# An antibody Fv against the nitrite reductase small subunit

A phenylalanine on a loop, beside a stretch rich in acidic residues, marks the site that this antibody Fv addresses on the nitrite reductase (NADH) small subunit.

Target sequence: MTLAPETLAPETSAPESPAPGTTGLKVRLRLTDDWFTACDLGALLPGRGVAALLPDGGQVALFRDRDGGLYAIDNRDPFTGAAVLSRGLTGTHRGRPFVASPLLKQRFDLTTGECLDDEEMRVETYQVQAVRAVRAL

Starting design: VH: QVQLVQSGAEVKKPGASVKVSCKAFGYDVTKKSMHWVRQAPGQGLEWVGWIHFSLAFGRYAQKFQGRVTMTRDTSISTAYMELSRLRSDDTAVYYCARVRRSGSFQLLSWGQGTMVTVSS VL: DIQMTQSPSSVSASVGDRVTIACQASQYRRSKANWYQQRPGKAPQLLIYADSNLQSGVPSRFSGSGSGTDFTLTINSLQPEDFATYYCQQDDNALLTFGGGTKLEIK

All structures and binding effects here are computed, and however reasonable they look, none has been measured. Binder residues are marked HC (heavy chain) or LC (light chain) and numbered sequentially along each chain; unmarked residues belong to the target. Each trial makes a substitution in the template, the best design so far.

## The acidic stretch

Trial 1. LC R30, in CDR-L1, lies against target E124, T125 and Y126, and its backbone hydrogen-bonds to E124. What does LC R30→M do?

Result: Predicted affinity falls sharply, and no reliable binding pose emerges. Methionine is long but uncharged, which suggests that this position needs a positive or polar tip near E124.

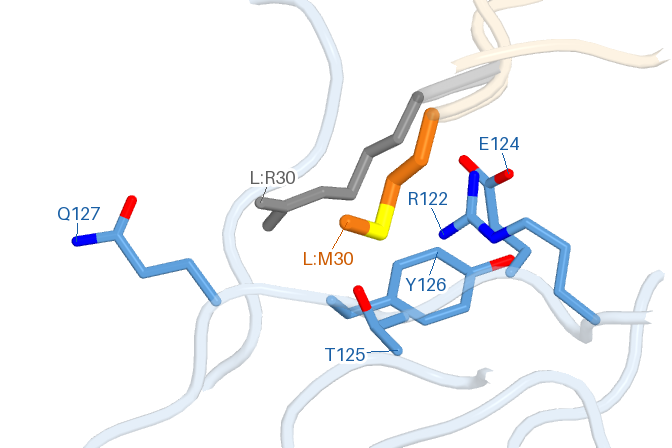
LC R30→M in the template's pose near E124, T125 and Y126, with the old side chain gray, the new one orange and target residues blue. Only one of the repeated predictions is pictured each time, with dashes for its possible hydrogen bonds; the discussion ignores those that don't recur across predictions.

Trial 2. HC S33, in CDR-H1, only grazes target E120. How does HC S33→T fare?

Result: The substitution is predicted to stabilize the complex and joins the template. Threonine hydrogen-bonds to E120 through both backbone and side chain, and HC V99 now meets that glutamate, although HC K32 loses its salt bridge to it. The added methyl group may hold the hydroxyl in a useful orientation.

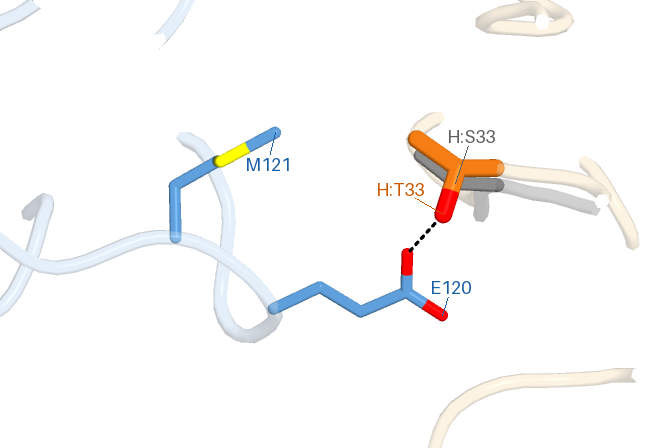
HC S33→T beside target E120 and M121.

## The phenylalanine loop

Trial 3. HC R59, in CDR-H2, hydrogen-bonds to the backbone of target P78 and rests on P78, F79 and T80. What follows from HC R59→L?

Result: The modelled interaction gets far weaker, and the binder cannot be placed with confidence. Leucine probably lacks the reach, and its side chain has no hydrogen-bond donor to offer the loop.

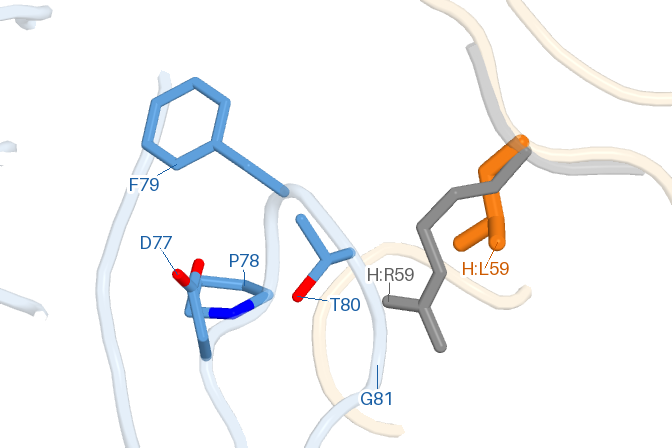
HC R59→L in the template's pose, with target P78, F79 and T80.

Trial 4. LC N93, in CDR-L3, touches target R76 and P78 and hydrogen-bonds to the R76 backbone. What is the effect of LC N93→L?

Result: The predicted effect is negative. Leucine still touches both residues but loses the hydrogen bond, and HC R59 stops packing against P78. The larger side chain may disturb the fit around the loop.

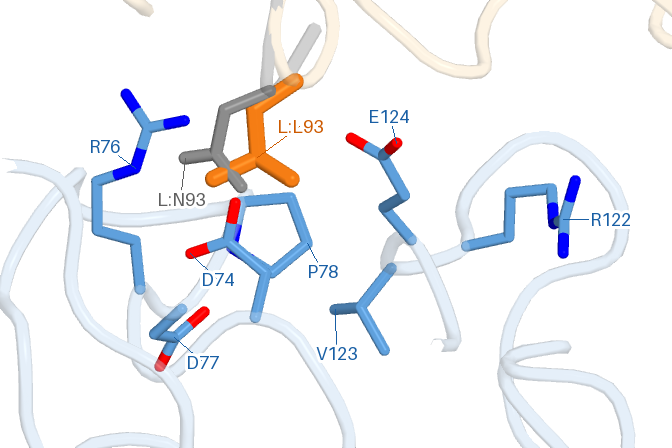
LC N93→L with target R76, D77 and P78.

Trial 5. HC F57, in CDR-H2, sits against target F79 and L104. What happens with HC F57→L?

Result: Predicted affinity rises, and this variant becomes the template. Leucine keeps the hydrophobic contact with F79 and gives up L104. It may fit more easily beside the target's ring, but the contacts alone do not explain the gain.

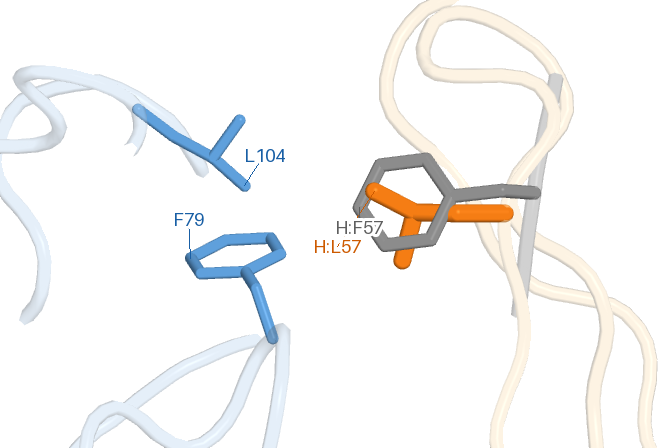
HC F57→L next to target F79 and L104.

## The CDR-L1 edge

Trial 6. LC R29 forms a salt bridge with target D56, touches E124 and lies near the like-charged R76. What does the charge reversal LC R29→D do?

Result: Predicted affinity is about the same, so the template stays. Aspartate makes no lasting target contact, while LC R30 trades its backbone hydrogen bond to E124 for a salt bridge. That bridge and reduced repulsion from R76 may offset the loss at D56.

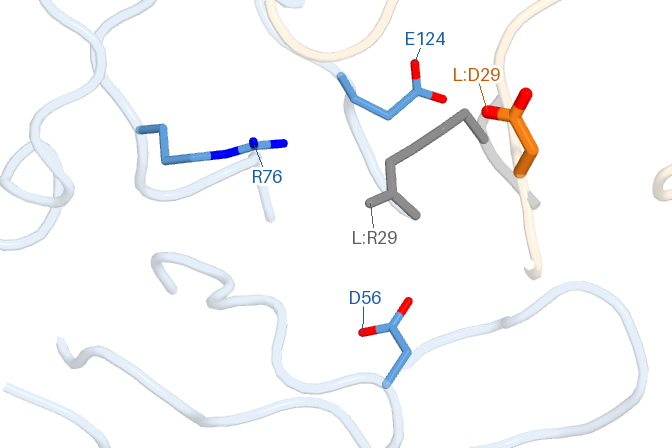
LC R29→D with target D56, R76 and E124.

Trial 7. LC R30 now rests on target E124, bonds to it through its own backbone and hydrogen-bonds to the T125 backbone. How does LC R30→K compare?

Result: The predicted effect is neutral, and arginine is retained. Lysine reproduces these contacts. Taken with the methionine variant, this points to positive charge as the likely requirement.

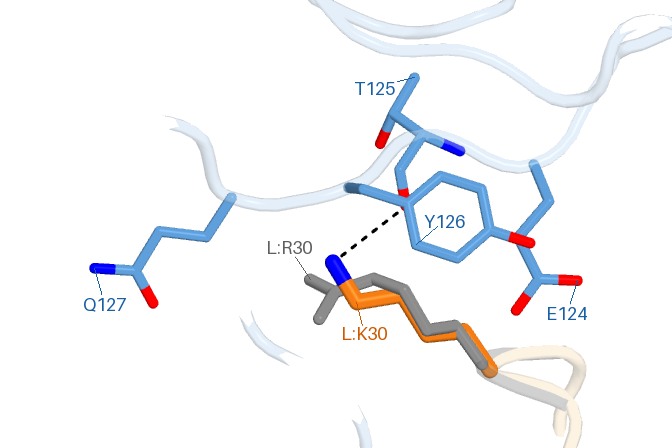
LC R30→K alongside target E124, T125 and Y126.

## Around target R76, P78 and F79

Trial 8. HC R59 still hydrogen-bonds to the target P78 backbone and lies along F79 and T80. What comes of HC R59→N?

Result: The substitution is predicted to destabilize the complex greatly. Asparagine finds no stable contact, the binder shifts, and HC T33 loses a hydrogen bond to E120. As neither leucine nor asparagine replaces it, arginine probably serves through its length and charged, hydrogen-bonding tip together.

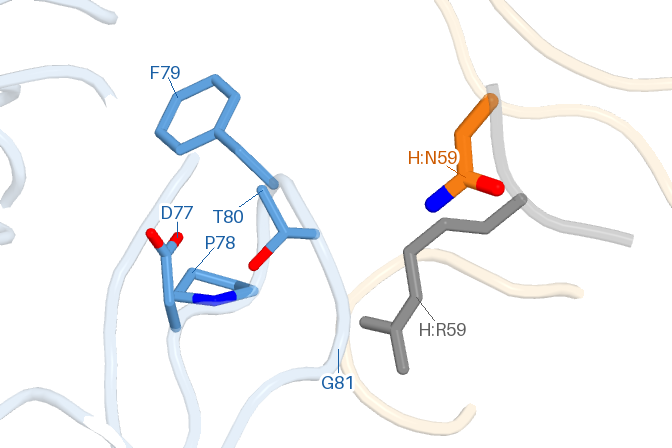
HC R59→N near target P78, F79 and T80.

Trial 9. LC N93 retains its bond to the target R76 backbone and its packing with R76 and P78. How does LC N93→V fare?

Result: The modelled interaction is about as strong as before, and the template is unchanged. Valine touches both residues without the hydrogen bond, LC A94 gains contact with P78, and HC R101 and HC S102 make new bonds with E119. The lost bond thus seems dispensable when a compact side chain fills the space.

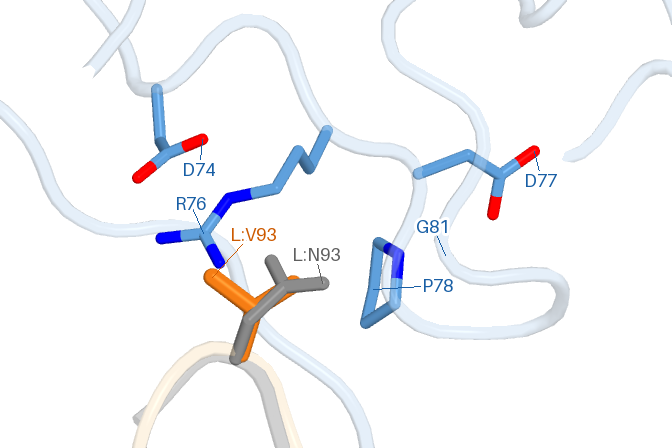
LC N93→V beside target R76 and P78.

Trial 10. What happens when LC N93→G removes the side chain that lies against target R76 and P78?

Result: The predicted effect is strongly negative. Glycine leaves both residues and makes a backbone-to-backbone hydrogen bond with R122, while HC W50 comes away from F79. Lost packing and a more flexible CDR-L3 may unsettle the wider interface.

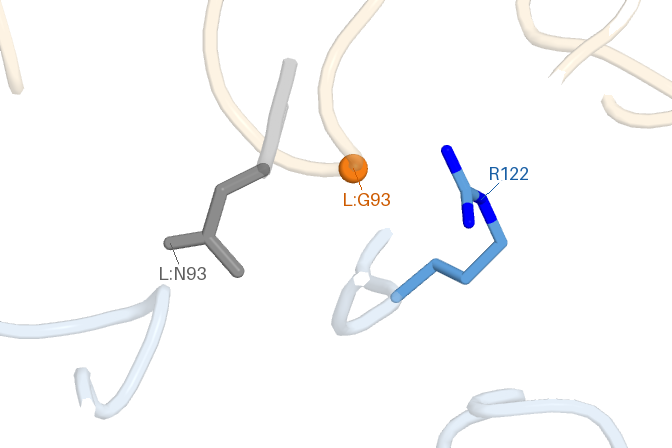
LC N93→G near target R122, with the template laid onto the variant's pose.

Trial 11. LC N93→W puts a large ring where asparagine meets target R76 and P78. How does the complex respond?

Result: Predicted affinity falls steeply. Tryptophan abandons those residues to touch and hydrogen-bond to D74. It is probably too bulky for the space that asparagine and valine occupy.

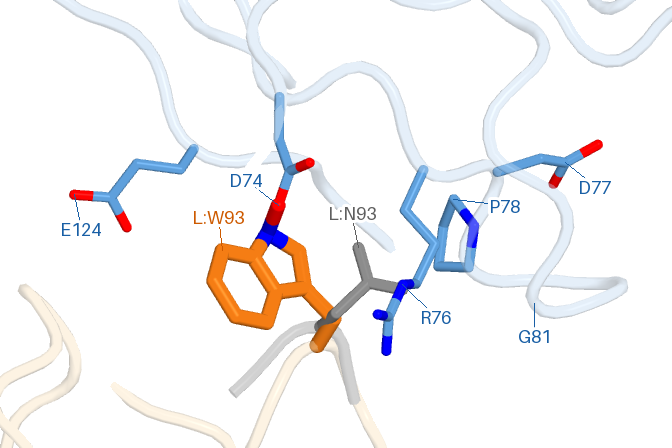
LC N93→W with target D74, R76 and P78.

Trial 12. HC H52, in CDR-H2, leans on target F79 and hydrogen-bonds to D118. What does HC H52→Y change?

Result: The modelled interaction gets much weaker. Tyrosine touches both residues but loses the hydrogen bond, and HC L55 parts from F79. Histidine's smaller ring seems better sized to bond with D118 without crowding its neighbours.

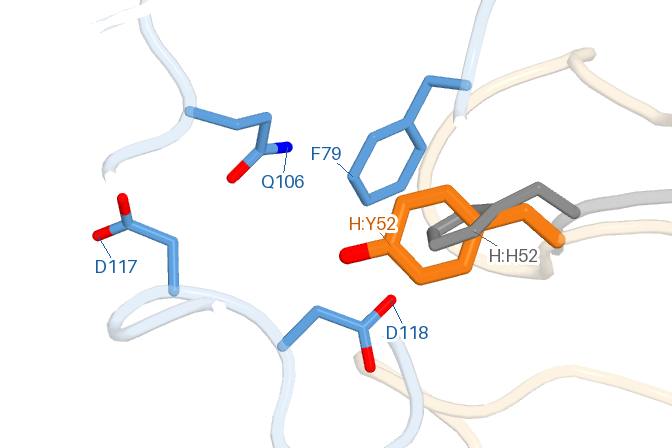
HC H52→Y with target F79, Q106 and D118.

## From target E120 to E124

Trial 13. HC F105, in CDR-H3, packs against target M121 and R122. What follows from HC F105→L?

Result: The predicted effect is positive, and the substitution is carried into the template. Leucine only brushes E120, and HC R101 loses its hydrogen bond to the E119 backbone. These contacts do not account for the improvement, though the smaller side chain might relieve strain.

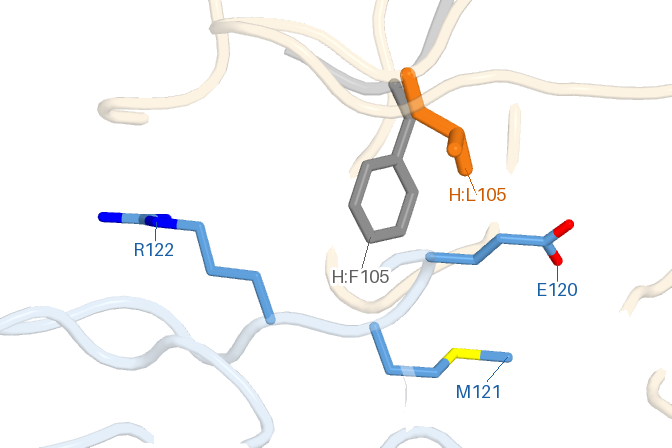
HC F105→L near target E120, M121 and R122.

Trial 14. LC S31, in CDR-L1, makes only glancing contact with target R122 and E124. What is the effect of LC S31→D?

Result: Predicted affinity holds roughly level, and serine stays. Aspartate forms a salt bridge with R122, but the cost of shedding water, or the nearby negative charge of E124, may cancel the benefit.

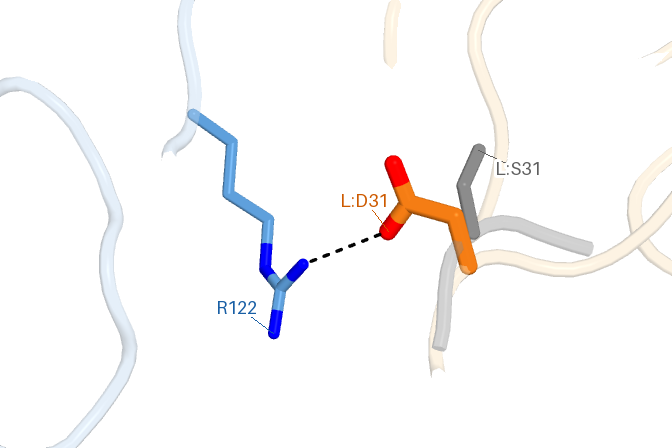
LC S31→D beside target R122.

Trial 15. HC K32, in CDR-H1, rests against target E120. How does HC K32→Q fare?

Result: Glutamine is predicted to destabilize the complex severely, leaving no dependable pose. Although the lysine has no salt bridge in this template, its positive charge probably still complements the acidic loop.

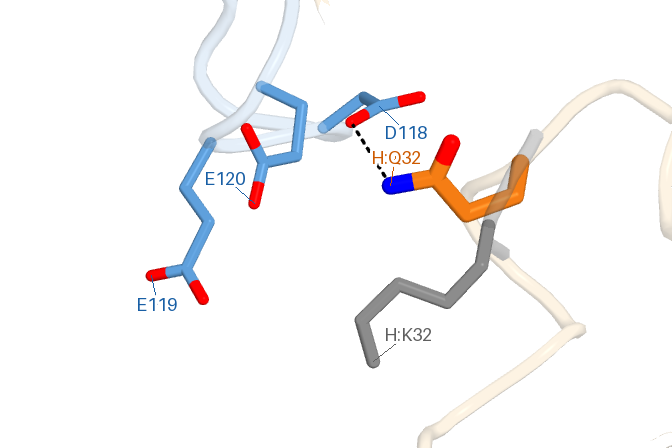
HC K32→Q in the template's pose, with target D118, E119 and E120.

## The whole interface

The best design carries HC S33→T + HC F57→L + HC F105→L. Its interface is modelled with confidence, and its predicted binding ranks far above that of the starting design.

Final design: VH: QVQLVQSGAEVKKPGASVKVSCKAFGYDVTKKTMHWVRQAPGQGLEWVGWIHFSLALGRYAQKFQGRVTMTRDTSISTAYMELSRLRSDDTAVYYCARVRRSGSLQLLSWGQGTMVTVSS VL: DIQMTQSPSSVSASVGDRVTIACQASQYRRSKANWYQQRPGKAPQLLIYADSNLQSGVPSRFSGSGSGTDFTLTINSLQPEDFATYYCQQDDNALLTFGGGTKLEIK

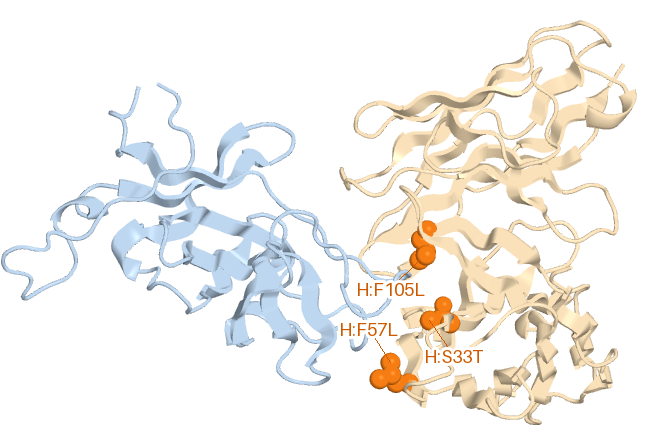
The final complex, with the target pale blue, the binder pale orange and the side chains that differ from the start as orange spheres.

Around target F79, the predictions favor a snug cluster of HC W50, HC H52, HC L55 and HC L57, with the histidine also bonding to D118. On the same target loop they favor arginine at HC 59 to reach the P78 backbone, and a compact asparagine or valine at LC 93 against R76 and P78.

Along the acidic stretch, they favor lysine at HC 32 and threonine at HC 33 beside E120, and arginine or lysine at LC 30 beside E124. Leucine is preferred to phenylalanine at HC 57 and HC 105, while LC 29 and LC 31 accept aspartate with little predicted change. The predictions argue against neutralizing HC 32 or LC 30, shortening HC 59 to an uncharged residue, enlarging HC 52 to tyrosine, or placing glycine, leucine or tryptophan at LC 93.